Shaping a minibinder for a Jatropha curcas phosphotransfer protein

The target was the histidine-containing phosphotransfer protein of Jatropha curcas.

Target sequence: MVGLDLRQELKILITSLKQKGILGNNFDFLLDLRTRENPRFIVQVIYIFQHESESFIGELDRQLSQPDIDYAQVCSFAHHLTGSSARIGGSGMSLACQALLCAADDKDKDRCLEAFYGLKDHYELLKNNFNYIVEIETAIFANDSRIASRSFPGLAS

Starting binder: MSEEEEDLKELGKIIEKFLKVLELVSNYRKRRKSSNDSEESKSFKKEKKLLKKALKDIKKDLKSSPSYKKIIKILKKMASAALKMIEQ

Predicted starting complex, target first:
Amino acid sequence: MVGLDLRQELKILITSLKQKGILGNNFDFLLDLRTRENPRFIVQVIYIFQHESESFIGELDRQLSQPDIDYAQVCSFAHHLTGSSARIGGSGMSLACQALLCAADDKDKDRCLEAFYGLKDHYELLKNNFNYIVEIETAIFANDSRIASRSFPGLAS
Amino acid sequence: MSEEEEDLKELGKIIEKFLKVLELVSNYRKRRKSSNDSEESKSFKKEKKLLKKALKDIKKDLKSSPSYKKIIKILKKMASAALKMIEQ
Repeated sequence: MVGLDLRQELKILITSLKQKGILGNNFDFLLDLRTRENPRFIVQVIYIFQHESESFIGELDRQLSQPDIDYAQVCSFAHHLTGSSARIGGSGMSLACQALLCAADDKDKDRCLEAFYGLKDHYELLKNNFNYIVEIETAIFANDSRIASRSFPGLAS
Repeated sequence: MSEEEEDLKELGKIIEKFLKVLELVSNYRKRRKSSNDSEESKSFKKEKKLLKKALKDIKKDLKSSPSYKKIIKILKKMASAALKMIEQ
């Protein structure tokens, strides 16, 4: 299927994710910023968010694996993830980050480990759905480029 | 703290600020689109100037890092795109 069904598929997906609580209303501002001049803006924002999140999750994993946990660093990393996930509209992930922040503030190792595993689960759920959004956006862009060209192999333009 | 960890914390602060500014740009554009009266121009001009300064400051605060070079490059491009969106 070409073109128009992909845009409807994306709209249905985003509505479903908001109904499931995986995405929140803050994601809407990214949808508003996608324009003809910036067709890959959402893909770029998702890329930035995913690489930032994976970097912070990696640092959290390293810290929580230490025999002496630096709870101030765990608080700092969890605080950053709480903010960025909330702003991109990752409501479930943001709540998971807050749980880790609270556990680290209490210096409770068992709660930190439990909250961190929950955070990773929420991130993986969000990541998988963002990857699907990226696939649909990429297909829309490829389809738009094919239609705009109107050319077929063998046309010298 | 390692240099890489310090770079990540600084980058994280900038990304969070950038996402906040993007939300403000979206809200500015919506209010501009729905407003068709002449009475709003001074308030919109002031807000436009503040958003432009925030985006320019974000671009200035981004510094090169071997560990995050690609992310920083993309962020600079996105900030420039947001500046163009404000001008439209």

All structures and binding outcomes here were predicted by computer, and none was measured.

1. The first candidate combined Glu5→Ile in the binder's first helix with Lys77→Gln in its third. Glu5 had formed a salt bridge with target Arg62 but lay against the like-charged Glu59, while Lys77 had no steady partner. The verdict on the pair: probably a better binder. Ile5 rested against target Glu59 and Phe77, and Gln77 grazed Gln44. Relieving the repulsion may have outweighed losing the salt bridge. This became the baseline.

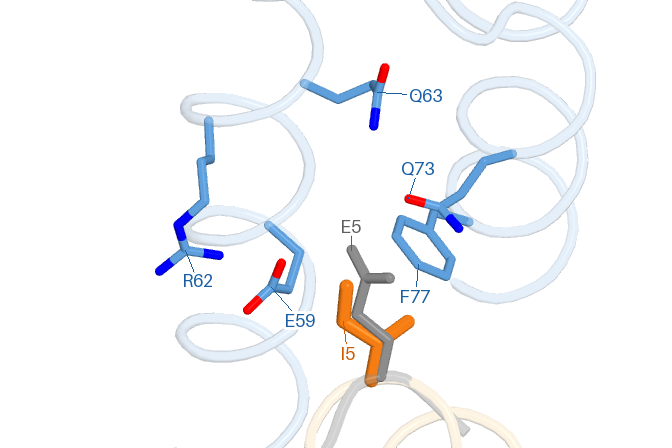
Glu5→Ile near target Glu59, Arg62 and Phe77, with the old side chain gray, the new one orange and target residues blue. In every panel, a dashed line is a polar contact in that particular model; the discussion ignores those that don't recur across predictions.

2. Next came Met1→Leu, at the binder's tip near target Gln73, and Met85→Arg, where the third helix met target Leu33, Asn38 and Phe41. In our computational screen, the pair was predicted to weaken binding sharply. No reliable bound arrangement emerged. A charge beside those greasy target residues seemed the likelier culprit, and the baseline stood.

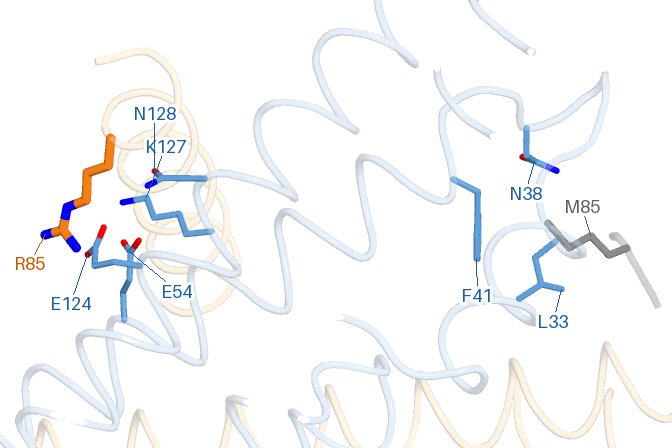
Met85→Arg, overlaid on the earlier pose, near target Leu33, Asn38 and Phe41.

3. Met78→Lys and Ala81→Lys both altered the third helix. Met78 had covered target Phe41, Gln44 and Val45, and Ala81 had touched Phe41. This variant's predicted binding fell far short of the baseline. The binder adopted a different pose, with Lys78 against target Phe29 and Lys81 lacking a steady partner. Presumably the patch around Phe41 could not repay the cost of stripping water from the lysines.

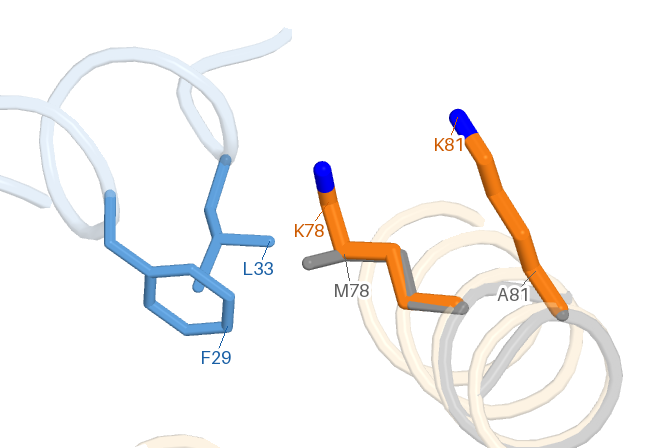
Met78→Lys and Ala81→Lys near target Phe29 and Leu33, with the old binder overlaid on the new pose.

4. Leu22→Lys replaced a first-helix residue lying against target Leu33 and Phe41, and Leu75→Glu a third-helix residue against target Ile48. When these were introduced into the baseline, predicted binding declined steeply. The model could not place the binder with confidence. Each substitution put a charge where nonpolar surfaces had met, so either could have been responsible.

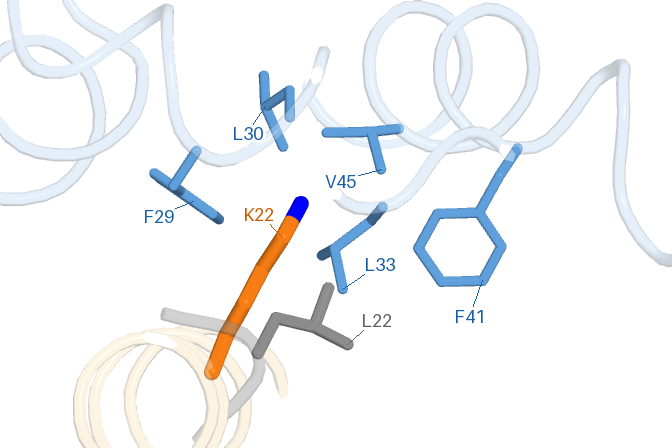
Leu22→Lys, overlaid on the earlier pose, near target Leu33, Phe41 and Val45.

5. Ile15→Ala and Leu22→Val shortened two first-helix side chains, which had touched target Ile48 and Glu52, and Leu33 and Phe41, respectively. Introducing them gave a large decline in predicted binding. Ala15 lost Ile48 and only brushed Glu52, while Val22 kept its partners and added Leu30. The contacts pointed more toward position 15, and suggested that filling the space mattered as well as being nonpolar.

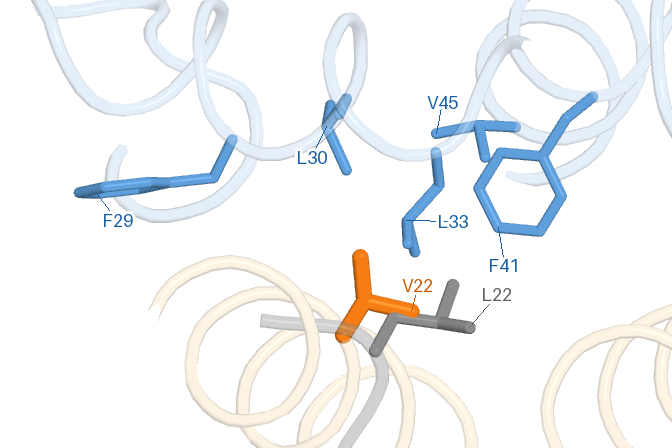
Leu22→Val among target Leu30, Leu33 and Phe41.

6. Further along that helix came Glu23→Ser and Ser26→Lys. Glu23 had touched target Phe29 and formed a salt bridge with Arg87; Ser26 had touched Leu33. With both in the baseline, modelled binding was weakened. Ser23 kept Phe29 but lost the salt bridge. Lys26 hydrogen-bonded to the backbone of target Asp32 and Arg34, yet binder Ile15 and Lys20 lost contacts. The new bonds apparently did not cover the losses, and the candidate was dropped.

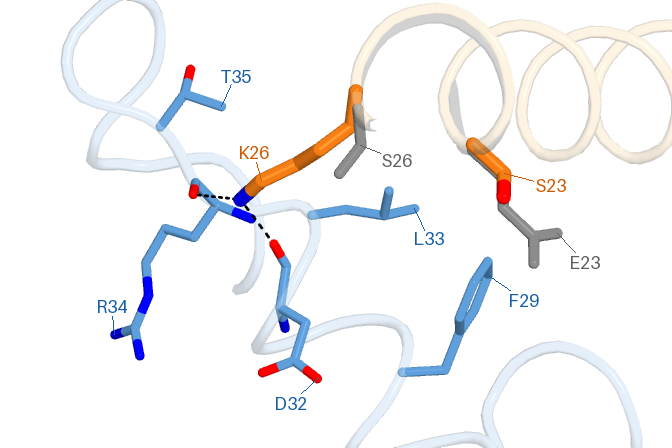
Ser26→Lys and Glu23→Ser near target Phe29, Asp32 and Arg34, with the old binder overlaid on the new pose.

7. This candidate joined Gly12→Ser in the first helix to Ile71→Phe and Leu75→Glu in the third. Gly12 had skimmed target Glu52, Phe56 and His80; Ile71 had touched Ile48 and His51, and Leu75 had touched Ile48. The verdict: probably a much worse binder. No dependable pose was found. Glutamate beside target Ile48 was again a suspect, although added bulk at 12 or 71 could also have hurt.

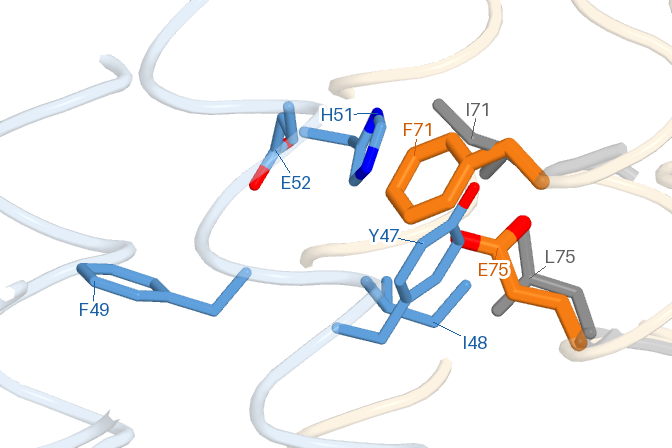
Ile71→Phe and Leu75→Glu, overlaid on the earlier pose, near target Ile48 and His51.

8. Glu16→Asn in the first helix came with Ile74→Val and Ala82→Leu in the third. Glu16 had grazed target His80 and Arg87, Ile74 had lain against Gln44, Tyr47 and Ile48, and Ala82 had no steady contact. Our screen predicted that the trio would strengthen binding. Asn16 hydrogen-bonded to the backbone of target His80 and Ser84, Val74 kept the same partners, and Leu82 reached Leu33 and Phe41. Binder Glu23 lost its salt bridge, but the new bonds and fuller nonpolar coverage plausibly outweighed that. All three substitutions entered the baseline.

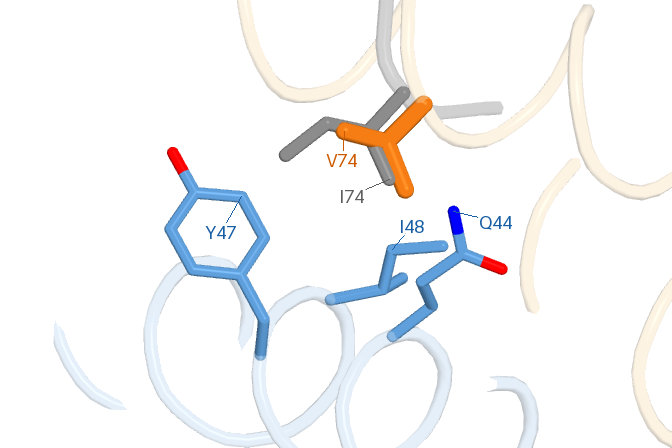
Ile74→Val against target Gln44, Tyr47 and Ile48.

9. Asn16→Ala, Leu19→Asn and Ser26→Val all lay in the first helix. Asn16 had held those backbone bonds, Leu19 had touched target Ser84 and Arg87, and Ser26 had touched Phe29 and Leu33 while hydrogen-bonding to Asp32. The variant's predicted binding paralleled the baseline, which was retained. Ala16 merely brushed target His80, Asn19 kept Arg87, and Val26 kept Phe29 and Leu33. The lost hydrogen bonds were apparently dispensable, or were offset by valine's greasier surface.

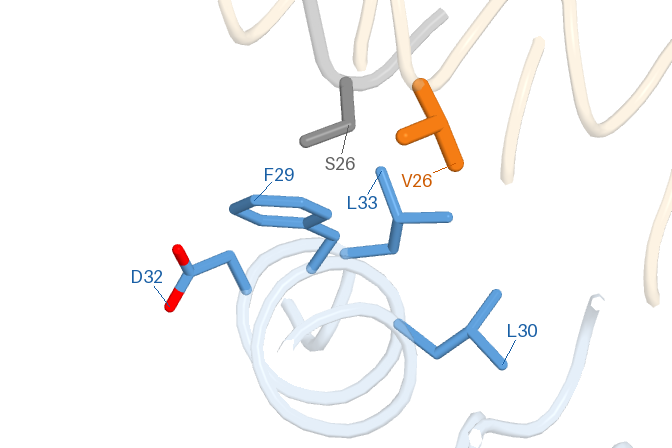
Ser26→Val near target Phe29, Asp32 and Leu33.

10. Glu23→Lys reversed a first-helix charge beside target Phe29, and Leu82→Gln changed the third-helix residue covering Leu33 and Phe41. When they were introduced, computed binding declined heavily. Lys23 still touched Phe29, but Gln82 left Phe41 and only grazed Leu33, and binder Ile15 lost its partners. Uncovering the nonpolar patch probably hurt, and a positive charge near target Arg87 may have added to it.

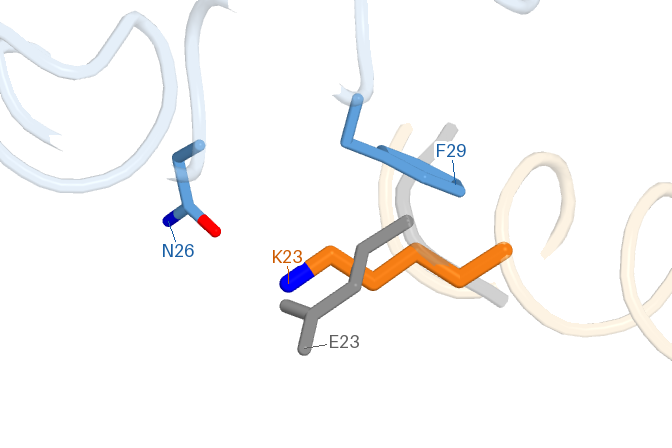
Glu23→Lys near target Asn26 and Phe29.

11. Leu22→Asn and Met78→Ile altered both helices where they met target Phe41 and Val45. Leu22 had also touched Leu33, and Met78 had reached Gln44 and Ile48. Introducing the pair brought a severe drop in expected binding. The binder found no convincing placement. Isoleucine preserved nonpolar character, so a polar amide at position 22 looked the likelier cause.

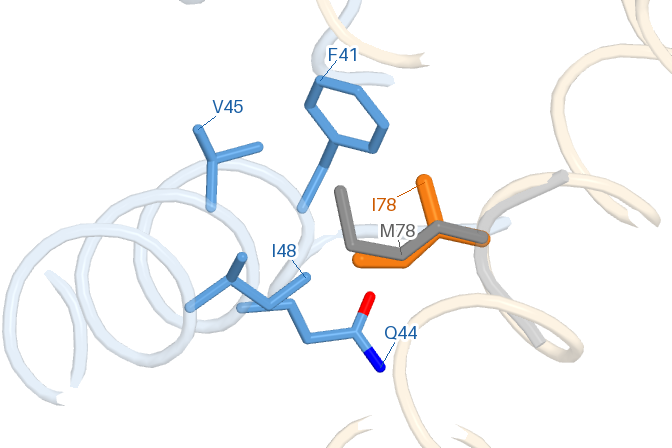
Met78→Ile, overlaid on the earlier pose, near target Phe41, Gln44, Val45 and Ile48.

12. Lys13→Tyr and Leu22→Val in the first helix accompanied Leu75→Trp in the third. Lys13 had brushed target His80, Leu22 had covered Leu33, Phe41 and Val45, and Leu75 had touched Ile48. With these in the baseline, predicted binding was greatly weakened. Tyr13 and Trp75 kept the same neighbors, while Val22 touched target Phe29 and Leu33 but missed Phe41 and Val45. Valine may have been too short here, though tryptophan's bulk could have contributed.

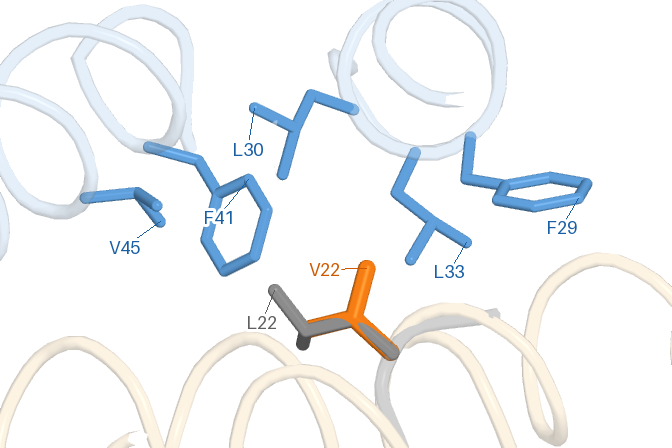
Leu22→Val with target Phe29, Leu33, Phe41 and Val45.

13. Asn16→Asp changed the first-helix residue bonded to the backbone of target His80 and Ser84, and Val74→Phe enlarged the third-helix contact with Gln44, Tyr47 and Ile48. The verdict: probably a neutral change. Asp16 traded its backbone bonds for a salt bridge with target Arg87, and Phe74 kept valine's partners. Both positions seemed accommodating, and the baseline stayed.

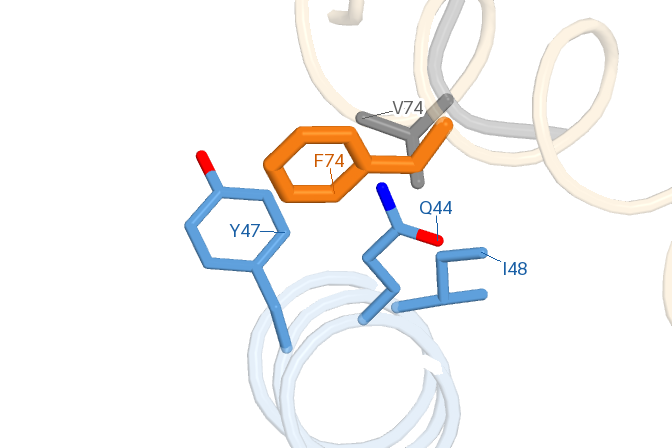
Val74→Phe against target Gln44, Tyr47 and Ile48.

14. Glu23→Leu replaced a first-helix residue touching only target Phe29, and Met78→Val shortened the third-helix contact with Phe41, Gln44, Val45 and Ile48. In our screen, the pair was predicted to strengthen binding. Leu23 spread across target Asn26, Phe29, Leu30 and Arg87, while Val78 kept just Phe41 and Gln44. Binder Gly12 and Ser26 gained hydrogen bonds to target His80 and the Phe29 backbone, respectively. Broader coverage at 23 was a plausible explanation, though neither substitution was tested alone. This became the baseline.

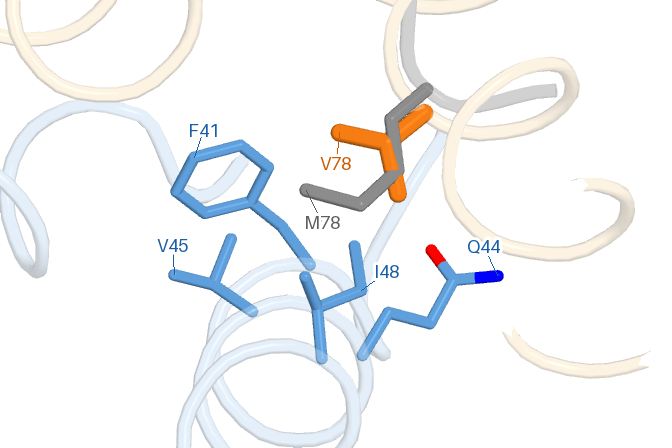
Met78→Val near target Phe41, Gln44, Val45 and Ile48.

15. Leu23→Gln and Ser26→Ala in the first helix came with Leu82→Val in the third. Leu23 had held that broad contact, Ser26 had touched target Phe29 and Leu33 and bonded to the Phe29 backbone, and Leu82 had touched Phe41. The variant's predicted binding roughly matched the baseline, which was kept. Gln23 retained target Phe29 and Arg87 and hydrogen-bonded to the Arg87 backbone, perhaps compensating for lost coverage. Ala26 still met Phe29 and Leu33, and Val82 still met Phe41.

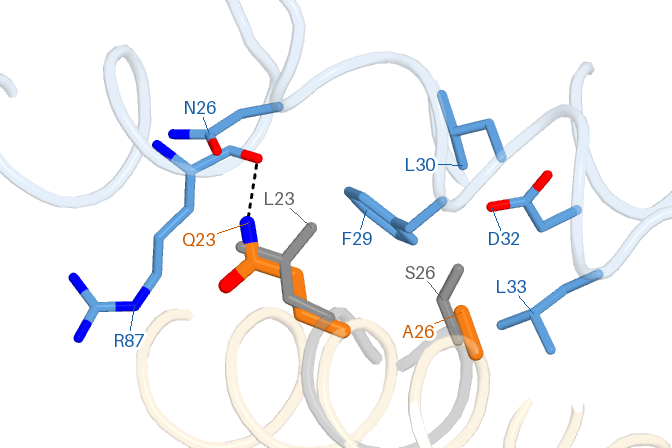
Leu23→Gln and Ser26→Ala near target Phe29, Leu33 and Arg87.

The best design was candidate 14, carrying Glu5→Ile, Glu16→Asn, Glu23→Leu, Ile74→Val, Lys77→Gln, Met78→Val and Ala82→Leu. Its interface was modelled with confidence, and it was predicted to bind far better than the starting binder.

Final sequence: MSEEIEDLKELGKIINKFLKVLLLVSNYRKRRKSSNDSEESKSFKKEKKLLKKALKDIKKDLKSSPSYKKIIKVLKQVASALLKMIEQ

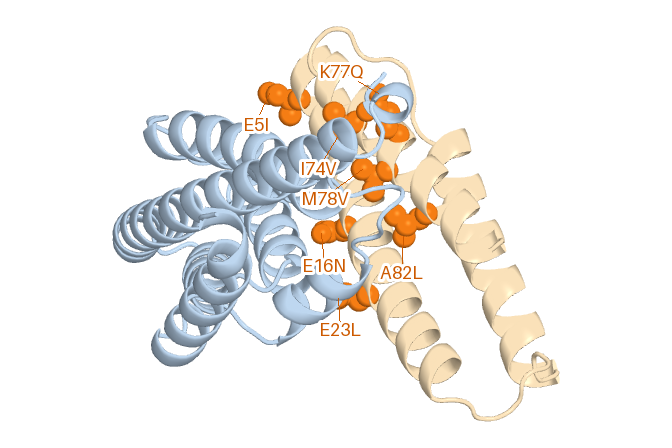
The final complex, with the target pale blue, the binder pale orange and side chains differing from the start as orange spheres.

So what did this target want? The predictions favored nonpolar coverage of target Phe29, Leu30, Leu33, Phe41, Val45 and Ile48 by the binder's first and third helices. On the binder, that meant keeping Ile15, Leu22 and Leu75, with nonpolar side chains at 78, 82 and 85. Valine served at 78, and leucine or valine at 82. The predictions also favored isoleucine at 5, beside target Glu59, and leucine or glutamine at 23, between target Phe29 and Arg87. Binder position 16 accepted asparagine, alanine or aspartate, 26 accepted small uncharged residues, and 74 accepted nonpolar ones from valine to phenylalanine.

The predictions argued against charges at binder positions 22, 75, 78, 81 and 85, polar amides at 22 and 82, lysine at 23 and 26, and shorter side chains at 15 and 22. Because substitutions always came in groups, each of these preferences remained an inference.